# Swapping side chains on a nanobody against a STAS domain protein

The target is a STAS domain-containing protein from Amycolatopsis. The binder is a nanobody (VHH) of 112 residues. All structures and binding changes here come from a computer model that judges predicted interfaces, and none is measured.

Target: MPSMSVPRPRDSRRRASAAFAVTRTGAASVVTTAGELDATVTDQFAALLADELHRQPRALVCDTSAVEFCAARALTILIDMVADAAAARVPFAVVGRRRAVLRPITALGLEQVLPVHRSVEEALDRLTLSADPSGLDAHGSSRR

Starting nanobody: EVQLVESGGGLVQAGGSLRLSCVASGIAISELILAWYRQPPGNERDWVATIHRKHIAYADSVKGRFTVSRDNAKNTLYLQMNSLEPEDTATYYCWDYRRKIWGQGTLVTVSS

Backbone model:
């Protein structure tokens, strides 16, 4: 007997609409988001991205691959982060080509303002190419 | 309540210029994701430009000819249209993304 009758908190905010995780490597901080980026979590989302930016990572990536809904405020936070990261000289990218994220970007013509990549690997490759001098320097020594 | 009111449309010869205005009420314009759309006679609305804070994007068909700007003291968004072509003939609309609110539109007619 499958028990989908387990009570759901209908009037409670205990069930978060989105989940966030941060993975930090020598190459980047990756903020992973999943679920519904609605008004109940947009302050938390903004604060998390700002906190990671202030750590001055080599790159900041927001992975939206598992986002099912993206409210206007959440899109605004991502757009603002483009400017904030540029001012902090931190390369910034968004990942995840779900309709929930891409559709409002396309509808508003913001693809060039907020490019969305297919994967974290693609995003990091594109950020590395944009940031690297044409390969004539000796800064290729790894810091793994 | 947020309202958007466009103005500045009119009749202009090809090669001419017009400046459209979109006056917002009920909220500061600097906080909005706003877009300009245009609807040619008998056709669907086409995206023209988007502005949010310092970010501006243009449709390829208007890049280099149209410029968006704003005046926060007047709570007004502008669309400066230069080098107008007959294909620019349309009713121009201001649109608030968050609230899905359209203005009433302002007609631009470009004669050849």
């Amino acid at each position: 007997m499958p028990s989908m009758s387990v009570p759901r908190p209908r009037d409670s905010r205990r069930r978060a609409s989105a989940a966030f995780a941060v993975t930090r490597t020598g190459a980047a901080s990756v903020v992973t988001t999943a679920g519904e980026l609605d008004a109940t979590v947009t302050d938390q989302f903004a604060a998390l991205l700002a906190d990671e930016l202030h750590r001055q990572p080599r790159a900041l990536v927001c992975d939206t691959s598992a986002v099912e809904f993206c409210a206007a405020r959440a899109l605004t936070i991502l757009i603002d982060m483009v400017a904030d990261a540029a001012a902090a000289r931190v390369p910034f990218a968004v990942v995840g080509r779900r309709r929930a994220v891409l559709r409002p970007i396309t509808a508003l013509g913001l693809e060039q303002v907020l490019p969305v990549h297919r994967s974290v690997e693609e995003a990091l490759d594109r950020l590395t190419l944009s940031a690297d001098p044409s390969g004539l320097d000796a800064h290729g020594s790894s810091r793994r | 309540e947020v309202q958007l009111v466009e103005s500045g449309g009119g009749l202009v010869q090809a090669g001419g210029s017009l400046r459209l205005s979109c006056v917002a009420s009920g909220i500061a314009i600097s906080e909005l994701i706003l877009a300009w759309y245009r609807q040619p006679p008998g056709n669907e609305r086409d995206w023209v430009a988007t502005i949010h804070r310092k970010h501006i994007a243009y449709a390829d068909s208007v890049k280099g000819r149209f410029t968006v700007s704003r005046d926060n003291a007047k709570n007004t968004l502008y669309l400066q249209m230069n080098s107008l072509e007959p294909e620019d003939t349309a009713t121009y609309y201001c649109w608030d993304y968050r609230r899905k609110i359209w203005g009433q539109g302002t007609l631009v007619t470009v004669s050849s």

Numbering runs sequentially along each chain, without an antibody scheme.

The site is a largely hydrophobic patch of the target, with helical residues A72, L75, T76, I79, D80, V82, A83, P104, A107 and L108, and loop residues C70, G109, L110, Q112 and V113. At the start, binder I33, W47, T50, W95 and Y97 surround target L108. Binder W47 and T50 hydrogen-bond to its backbone, and binder Y37 to that of target A107. Binder R53 forms a salt bridge with target D80.

Each step changes the template, meaning the best design so far, and is compared with it.

## Step 1: I to L at position 56

Is binding better after this swap, or not?

Prediction: Not better; about unchanged.

Neither isoleucine nor leucine at this CDR2 position makes steady contact with the target, so reshaping the side chain probably has little to act on. The template keeps I56.

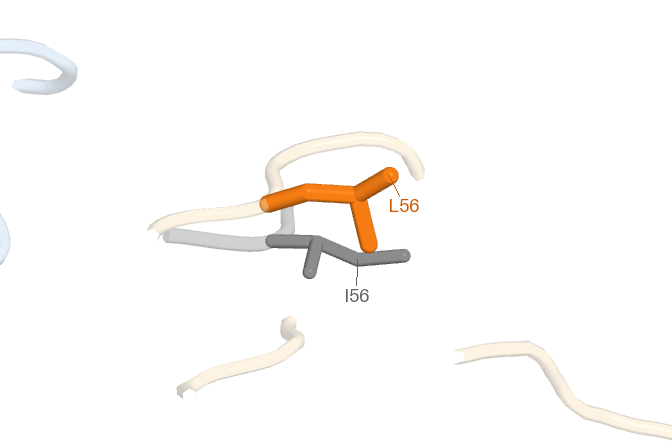
I to L at position 56, with no target residue near enough to draw; close-ups show old side chains in gray, new ones in orange and target residues in blue. Here and below, any dashes link polar atoms that lie close in one sampled model; some don't hold up in repeat predictions, and the text doesn't count them.

## Step 2: S to R at position 30, H to Y at position 52, R to Q at position 98

Does binding get worse or better with this variant?

Prediction: Much better, most likely.

In CDR2, binder H52 lies against target T76 and hydrogen-bonds to D80. Tyrosine keeps both contacts, and its larger ring also rests on I79 and D80. In CDR3, Q98 still touches target A72 but removes a positive charge close to target R73. CDR1 position 30 has no steady contact before or after.

Fuller packing and less repulsion are both plausible reasons, though their shares cannot be separated. All three swaps enter the template.

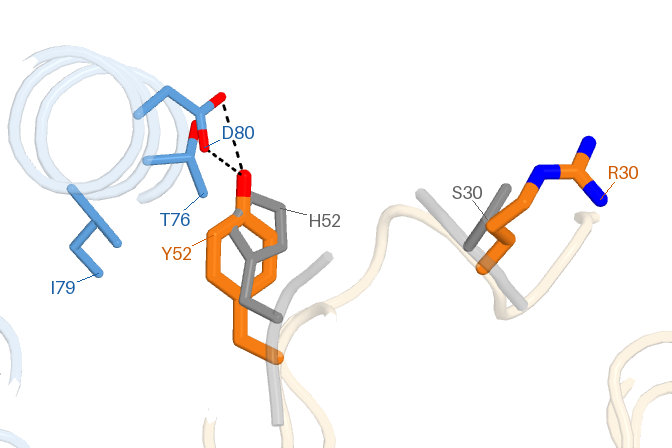
H to Y at position 52 and S to R at position 30, with target T76, I79 and D80.

## Step 3: Y to A at position 52

Is this a good idea or a bad idea for binding?

Prediction: Bad idea; binding drops.

Alanine only grazes target I79 and L110, and the hydrogen bond to D80 is gone. This lone swap suggests that tyrosine helps by covering the helix while offering a polar group to the acid. Y52 stays.

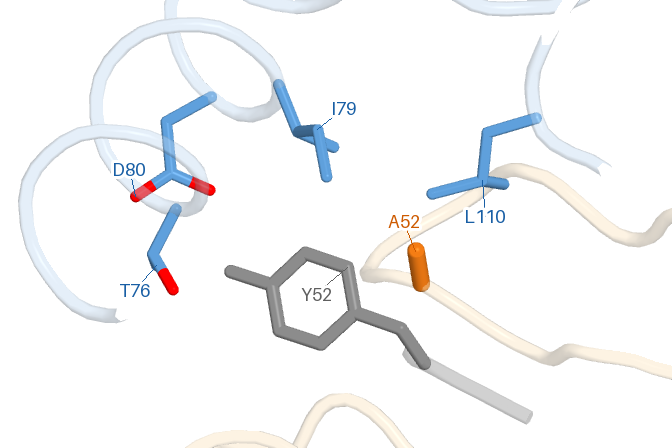
Y to A at position 52, with target T76, I79, D80 and L110.

## Step 4: T to G at position 50, Y to R at position 52, R to Y at position 53

Do these swaps make the binder stickier?

Prediction: No, far less sticky.

The model finds no reliable placement for this variant, so its contacts are unknown. Glycine lacks the hydroxyl that T50 offers the backbone of target L108, and tyrosine cannot replace the salt bridge from R53 to target D80. The ring at position 52 goes too. Any of these could matter, and the template stands.

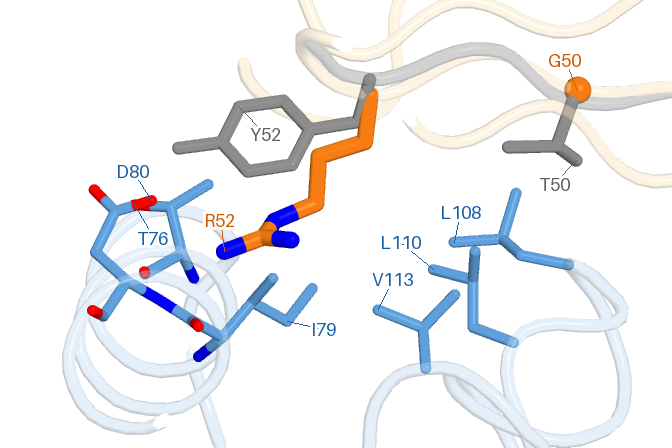
Y to R at position 52 and T to G at position 50, overlaid on the template's pose, with target residues including D80 and L108.

## Step 5: H to F at position 55

What's the likely effect of this swap?

Prediction: Likely a gain in binding.

Binder H55, in CDR2, touches only target V113. Phenylalanine keeps that contact and reaches I79, V82 and A83. These side chains are all nonpolar, which probably suits a hydrocarbon ring better than polar histidine. F55 joins the template.

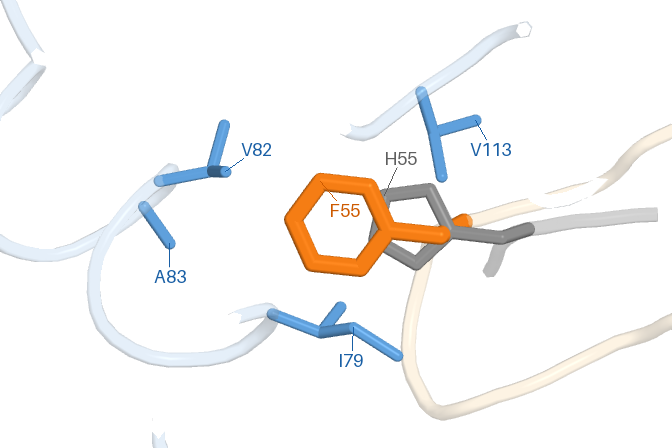
H to F at position 55, with target I79, V82, A83 and V113.

## Step 6: Y to H at position 58

Is binding better with histidine here, or not?

Prediction: Not better; much the same.

This CDR2 residue hydrogen-bonds to target Q112 through the backbone, before and after. Such a bond need not depend on the side chain, which may explain the tolerance. Y58 remains.

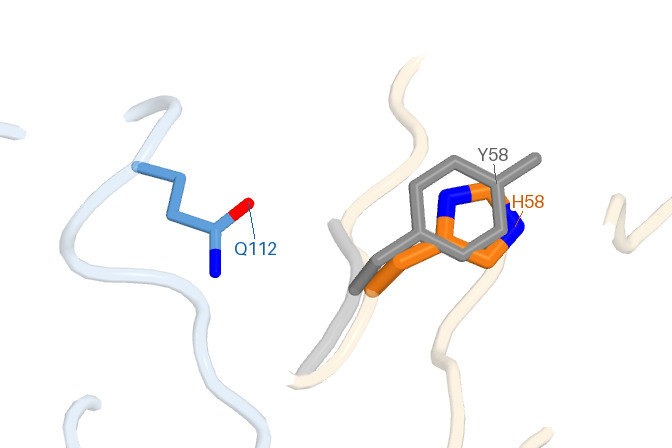
Y to H at position 58, with target Q112.

## Step 7: F to W at position 55, Y to M at position 97, Q to M at position 98

Does binding get worse or better with these swaps?

Prediction: Much worse, most likely.

Binder W55, though larger, loses target V82. In CDR3, Y97 rests against target A72, L75, P104 and L108, and methionine loses P104. M98 still meets A72. Poorer fit at two hydrophobic patches may contribute, but the contacts do not fully explain so large a drop. None of the swaps is kept.

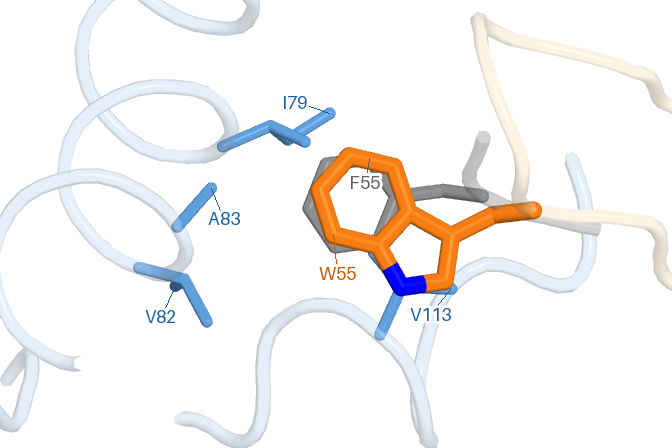
F to W at position 55, with target I79, V82, A83 and V113.

## Step 8: Y to K at position 52, A to Q at position 57, Y to F at position 97

Is this combination a good idea or a bad idea?

Prediction: Bad idea; binding drops sharply.

No trustworthy complex emerges. Lysine could pair with target D80 but has no ring to cover T76 and I79. Binder A57, in CDR2, sits against target G109 and Q112, where glutamine may be crowded. F97 keeps a ring and loses a hydroxyl. This step cannot single out a cause, and the template is unchanged.

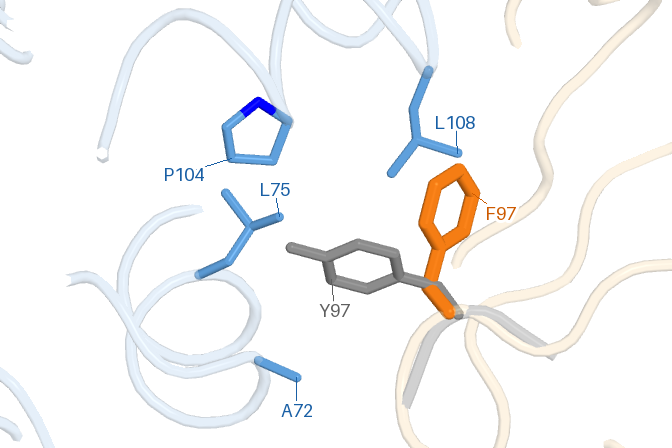
Y to F at position 97, overlaid on the template's pose, with target A72, L75, P104 and L108.

## Step 9: T to I at position 50, Y to I at position 58, Y to H at position 97

Does this variant stick to the target more tightly?

Prediction: No, much less tightly.

The model cannot settle on a binding arrangement. I50 has no hydroxyl for the backbone of target L108, and H97 brings a smaller, more polar ring to a hydrophobic patch. I58 could in principle keep the backbone bond to target Q112. The effects are entangled, and the variant is dropped.

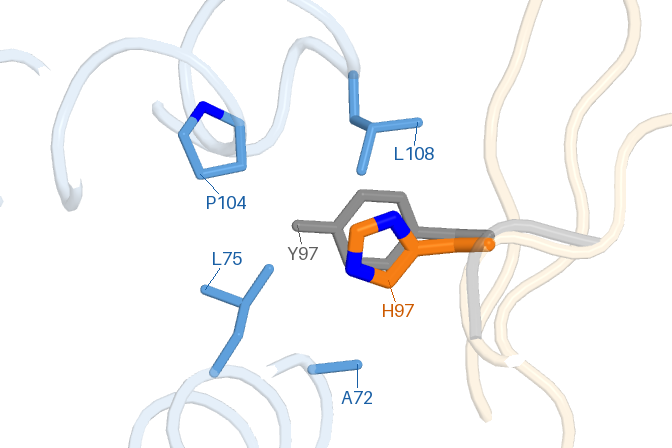
Y to H at position 97, overlaid on the template's pose, with target A72, L75, P104 and L108.

## Step 10: T to I at position 50, F to V at position 55, A to T at position 57

What's the likely effect of these swaps together?

Prediction: Likely a large loss in binding.

Again the placement is uncertain. Valine is probably too short to span target I79, V82, A83 and V113, and threonine adds bulk beside target G109. Sharing I50 with step 9 casts suspicion on that swap without isolating it. The template holds.

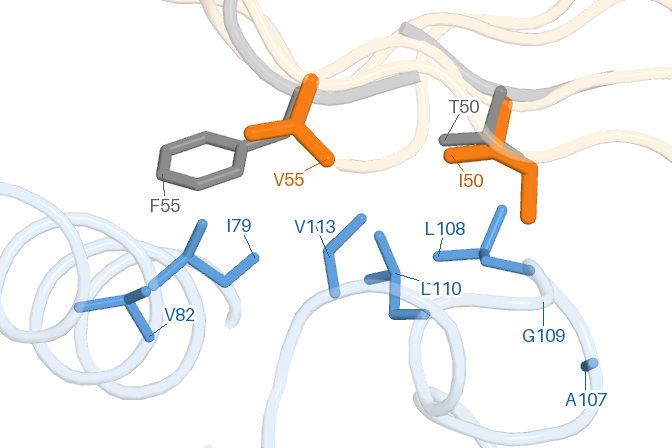
F to V at position 55 and T to I at position 50, overlaid on the template's pose, with target residues including I79, L108 and V113.

## Step 11: I to V at position 33, A to G at position 57, Y to R at position 97

Is binding better after these swaps, or not?

Prediction: No, it's far worse.

The model offers no dependable complex. Valine shortens a CDR1 side chain that touches target L75 and T76 in the template, and glycine removes the methyl beside target G109 and Q112. Arginine brings a charge to the nonpolar patch under Y97, a plausible but unproven cause. Nothing carries forward.

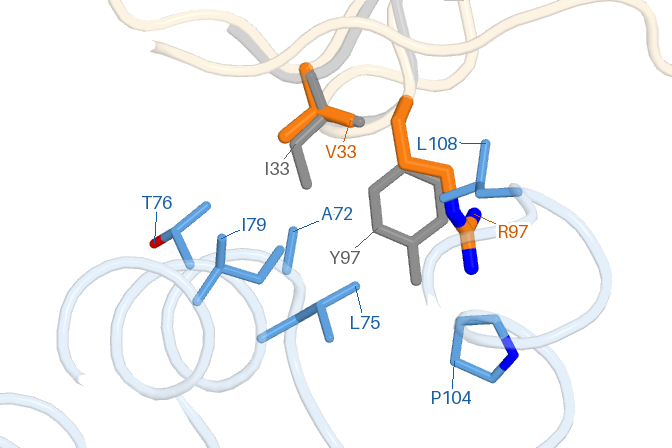
Y to R at position 97 and I to V at position 33, overlaid on the template's pose, with target residues including L75, T76, P104 and L108.

## Step 12: Y to F at position 97

Does binding get worse or better with this swap alone?

Prediction: Most likely neither.

Phenylalanine keeps the contacts with target A72, L75, P104 and L108, so the hydroxyl appears dispensable. The loss in step 8 therefore probably involves K52, Q57 or both. The template retains Y97.

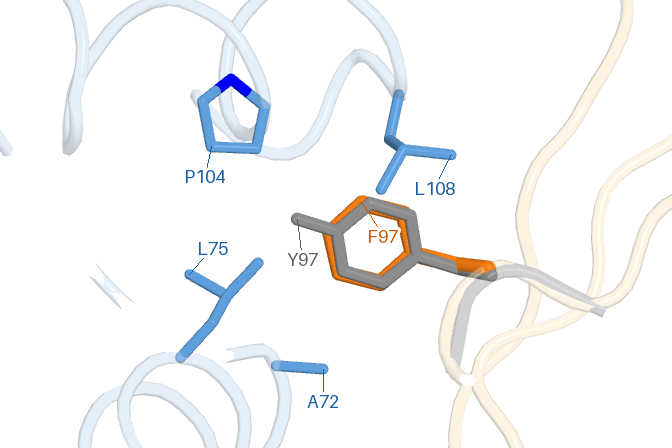
Y to F at position 97, with target A72, L75, P104 and L108.

## Step 13: F to I at position 55, I to Y at position 56, Y to I at position 97

Are these swaps a good idea or a bad idea?

Prediction: Bad idea; affinity falls.

Binder I55 keeps only target V113, and I97 only L108. Y56 makes no steady contact, where I56 brushes V113. Isoleucine is hydrophobic but seems to lack the reach of the rings it replaces. The template stays.

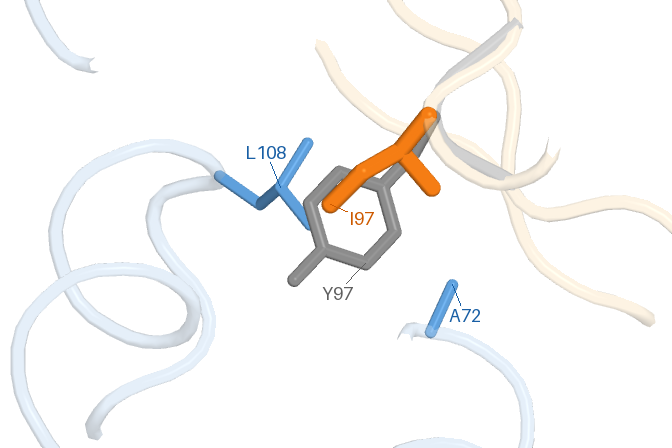
Y to I at position 97, with the template overlaid on the new pose and target A72 and L108 drawn.

## Step 14: T to I at position 50

Does isoleucine alone make the binder stickier?

Prediction: No, far less sticky.

This single swap leaves the model unable to place the nanobody with confidence. Binder T50 both touches target L108 and hydrogen-bonds to its backbone. Isoleucine puts an ethyl group in place of the hydroxyl, so the lost bond, the added bulk or both may be responsible. That could be enough to explain steps 9 and 10. T50 is kept.

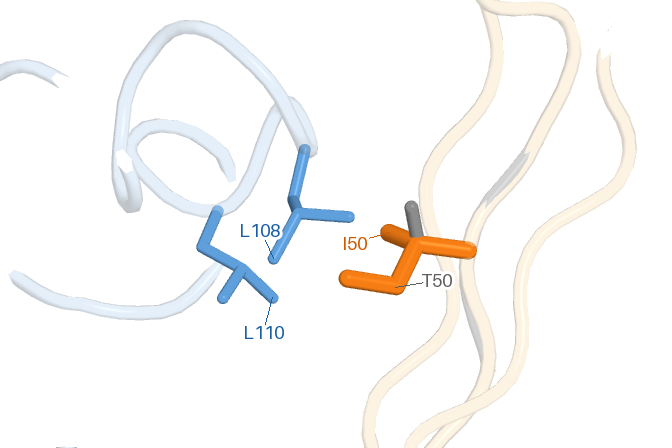
T to I at position 50, overlaid on the template's pose, with target L108 and L110.

## Step 15: F to L at position 55, I to W at position 56, Y to W at position 58

What's the likely effect of this set?

Prediction: Likely a loss in binding.

Binder L55 only skims target I79, V113 and R143. Both tryptophans brush R143 in the target's tail, and W58 also brushes R144, while the bond to Q112 disappears. Binder W47 gains a hydrogen bond to the backbone of target L108, apparently too little to compensate. The template is unchanged.

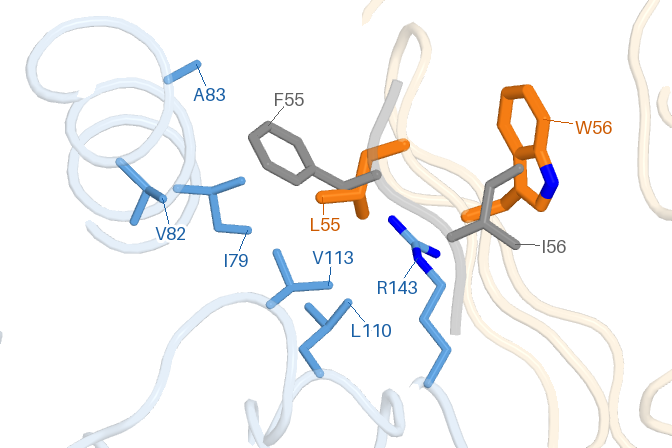
F to L at position 55 and I to W at position 56, with target residues including I79, V113 and R143.

## Step 16: I to V at position 33, R to K at position 53, K to D at position 100

Is binding better with this variant, or not?

Prediction: Better, yes.

Binder position 33 shifts from target L75 and T76 to L108. K53 keeps the salt bridge to target D80 without arginine's additional packing. CDR3 position 100 has no steady contact with either charge. Elsewhere, binder W47 gains a hydrogen bond to the backbone of target L108, and W95 now touches target A107.

A snugger fit around L108 may explain the gain, but no single swap can take the credit. All three enter the template.

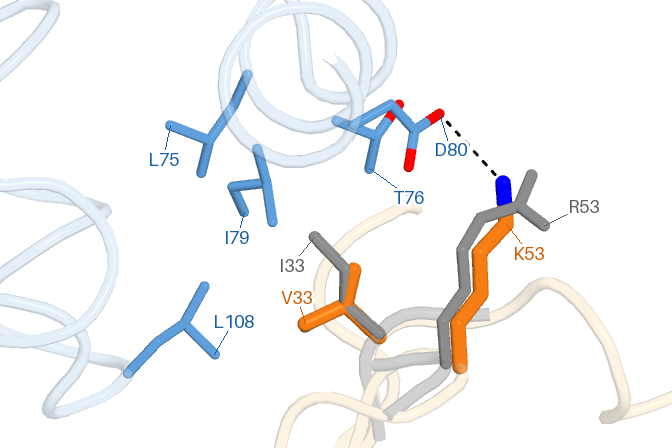
I to V at position 33 and R to K at position 53, with target L75, T76, I79, D80 and L108.

## The resulting design

The step 16 variant is the best overall, with a confidently modelled interface and far better predicted binding than the start. It carries R30, V33, Y52, K53, F55, Q98 and D100.

Final nanobody: EVQLVESGGGLVQAGGSLRLSCVASGIAIRELVLAWYRQPPGNERDWVATIYKKFIAYADSVKGRFTVSRDNAKNTLYLQMNSLEPEDTATYYCWDYQRDIWGQGTLVTVSS

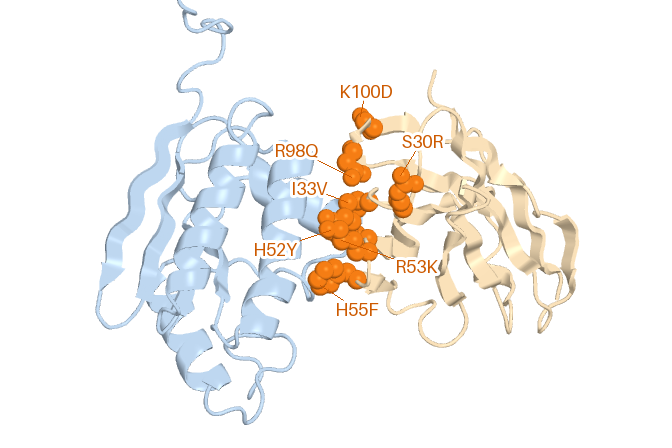
The final complex, with the target in pale blue, the binder in pale orange and side chains changed from the start as orange spheres.

## What this target wants

The predictions favor enclosing target L108 with binder V33, W47, T50, W95 and Y97, while Y37, W47 and T50 hydrogen-bond to the backbone of target A107 and L108. Small, polar threonine suits position 50, where isoleucine alone brings a large predicted loss.

They also favor three aromatic rings on the binder: tyrosine at 52 for target T76, I79 and D80, phenylalanine at 55 for target I79, V82, A83 and V113, and tyrosine or phenylalanine at 97 for target A72, L75, P104 and L108. The favored designs keep arginine or lysine at 53 opposite target D80, alanine at 57, and neutral glutamine at 98 near target R73, although none of these is tested alone.

The predictions argue against shrinking position 52 to alanine and, less directly because those swaps come in groups, against non-aromatic side chains at 55 and 97. Conservative swaps at 56 and 58 offer no predicted gain.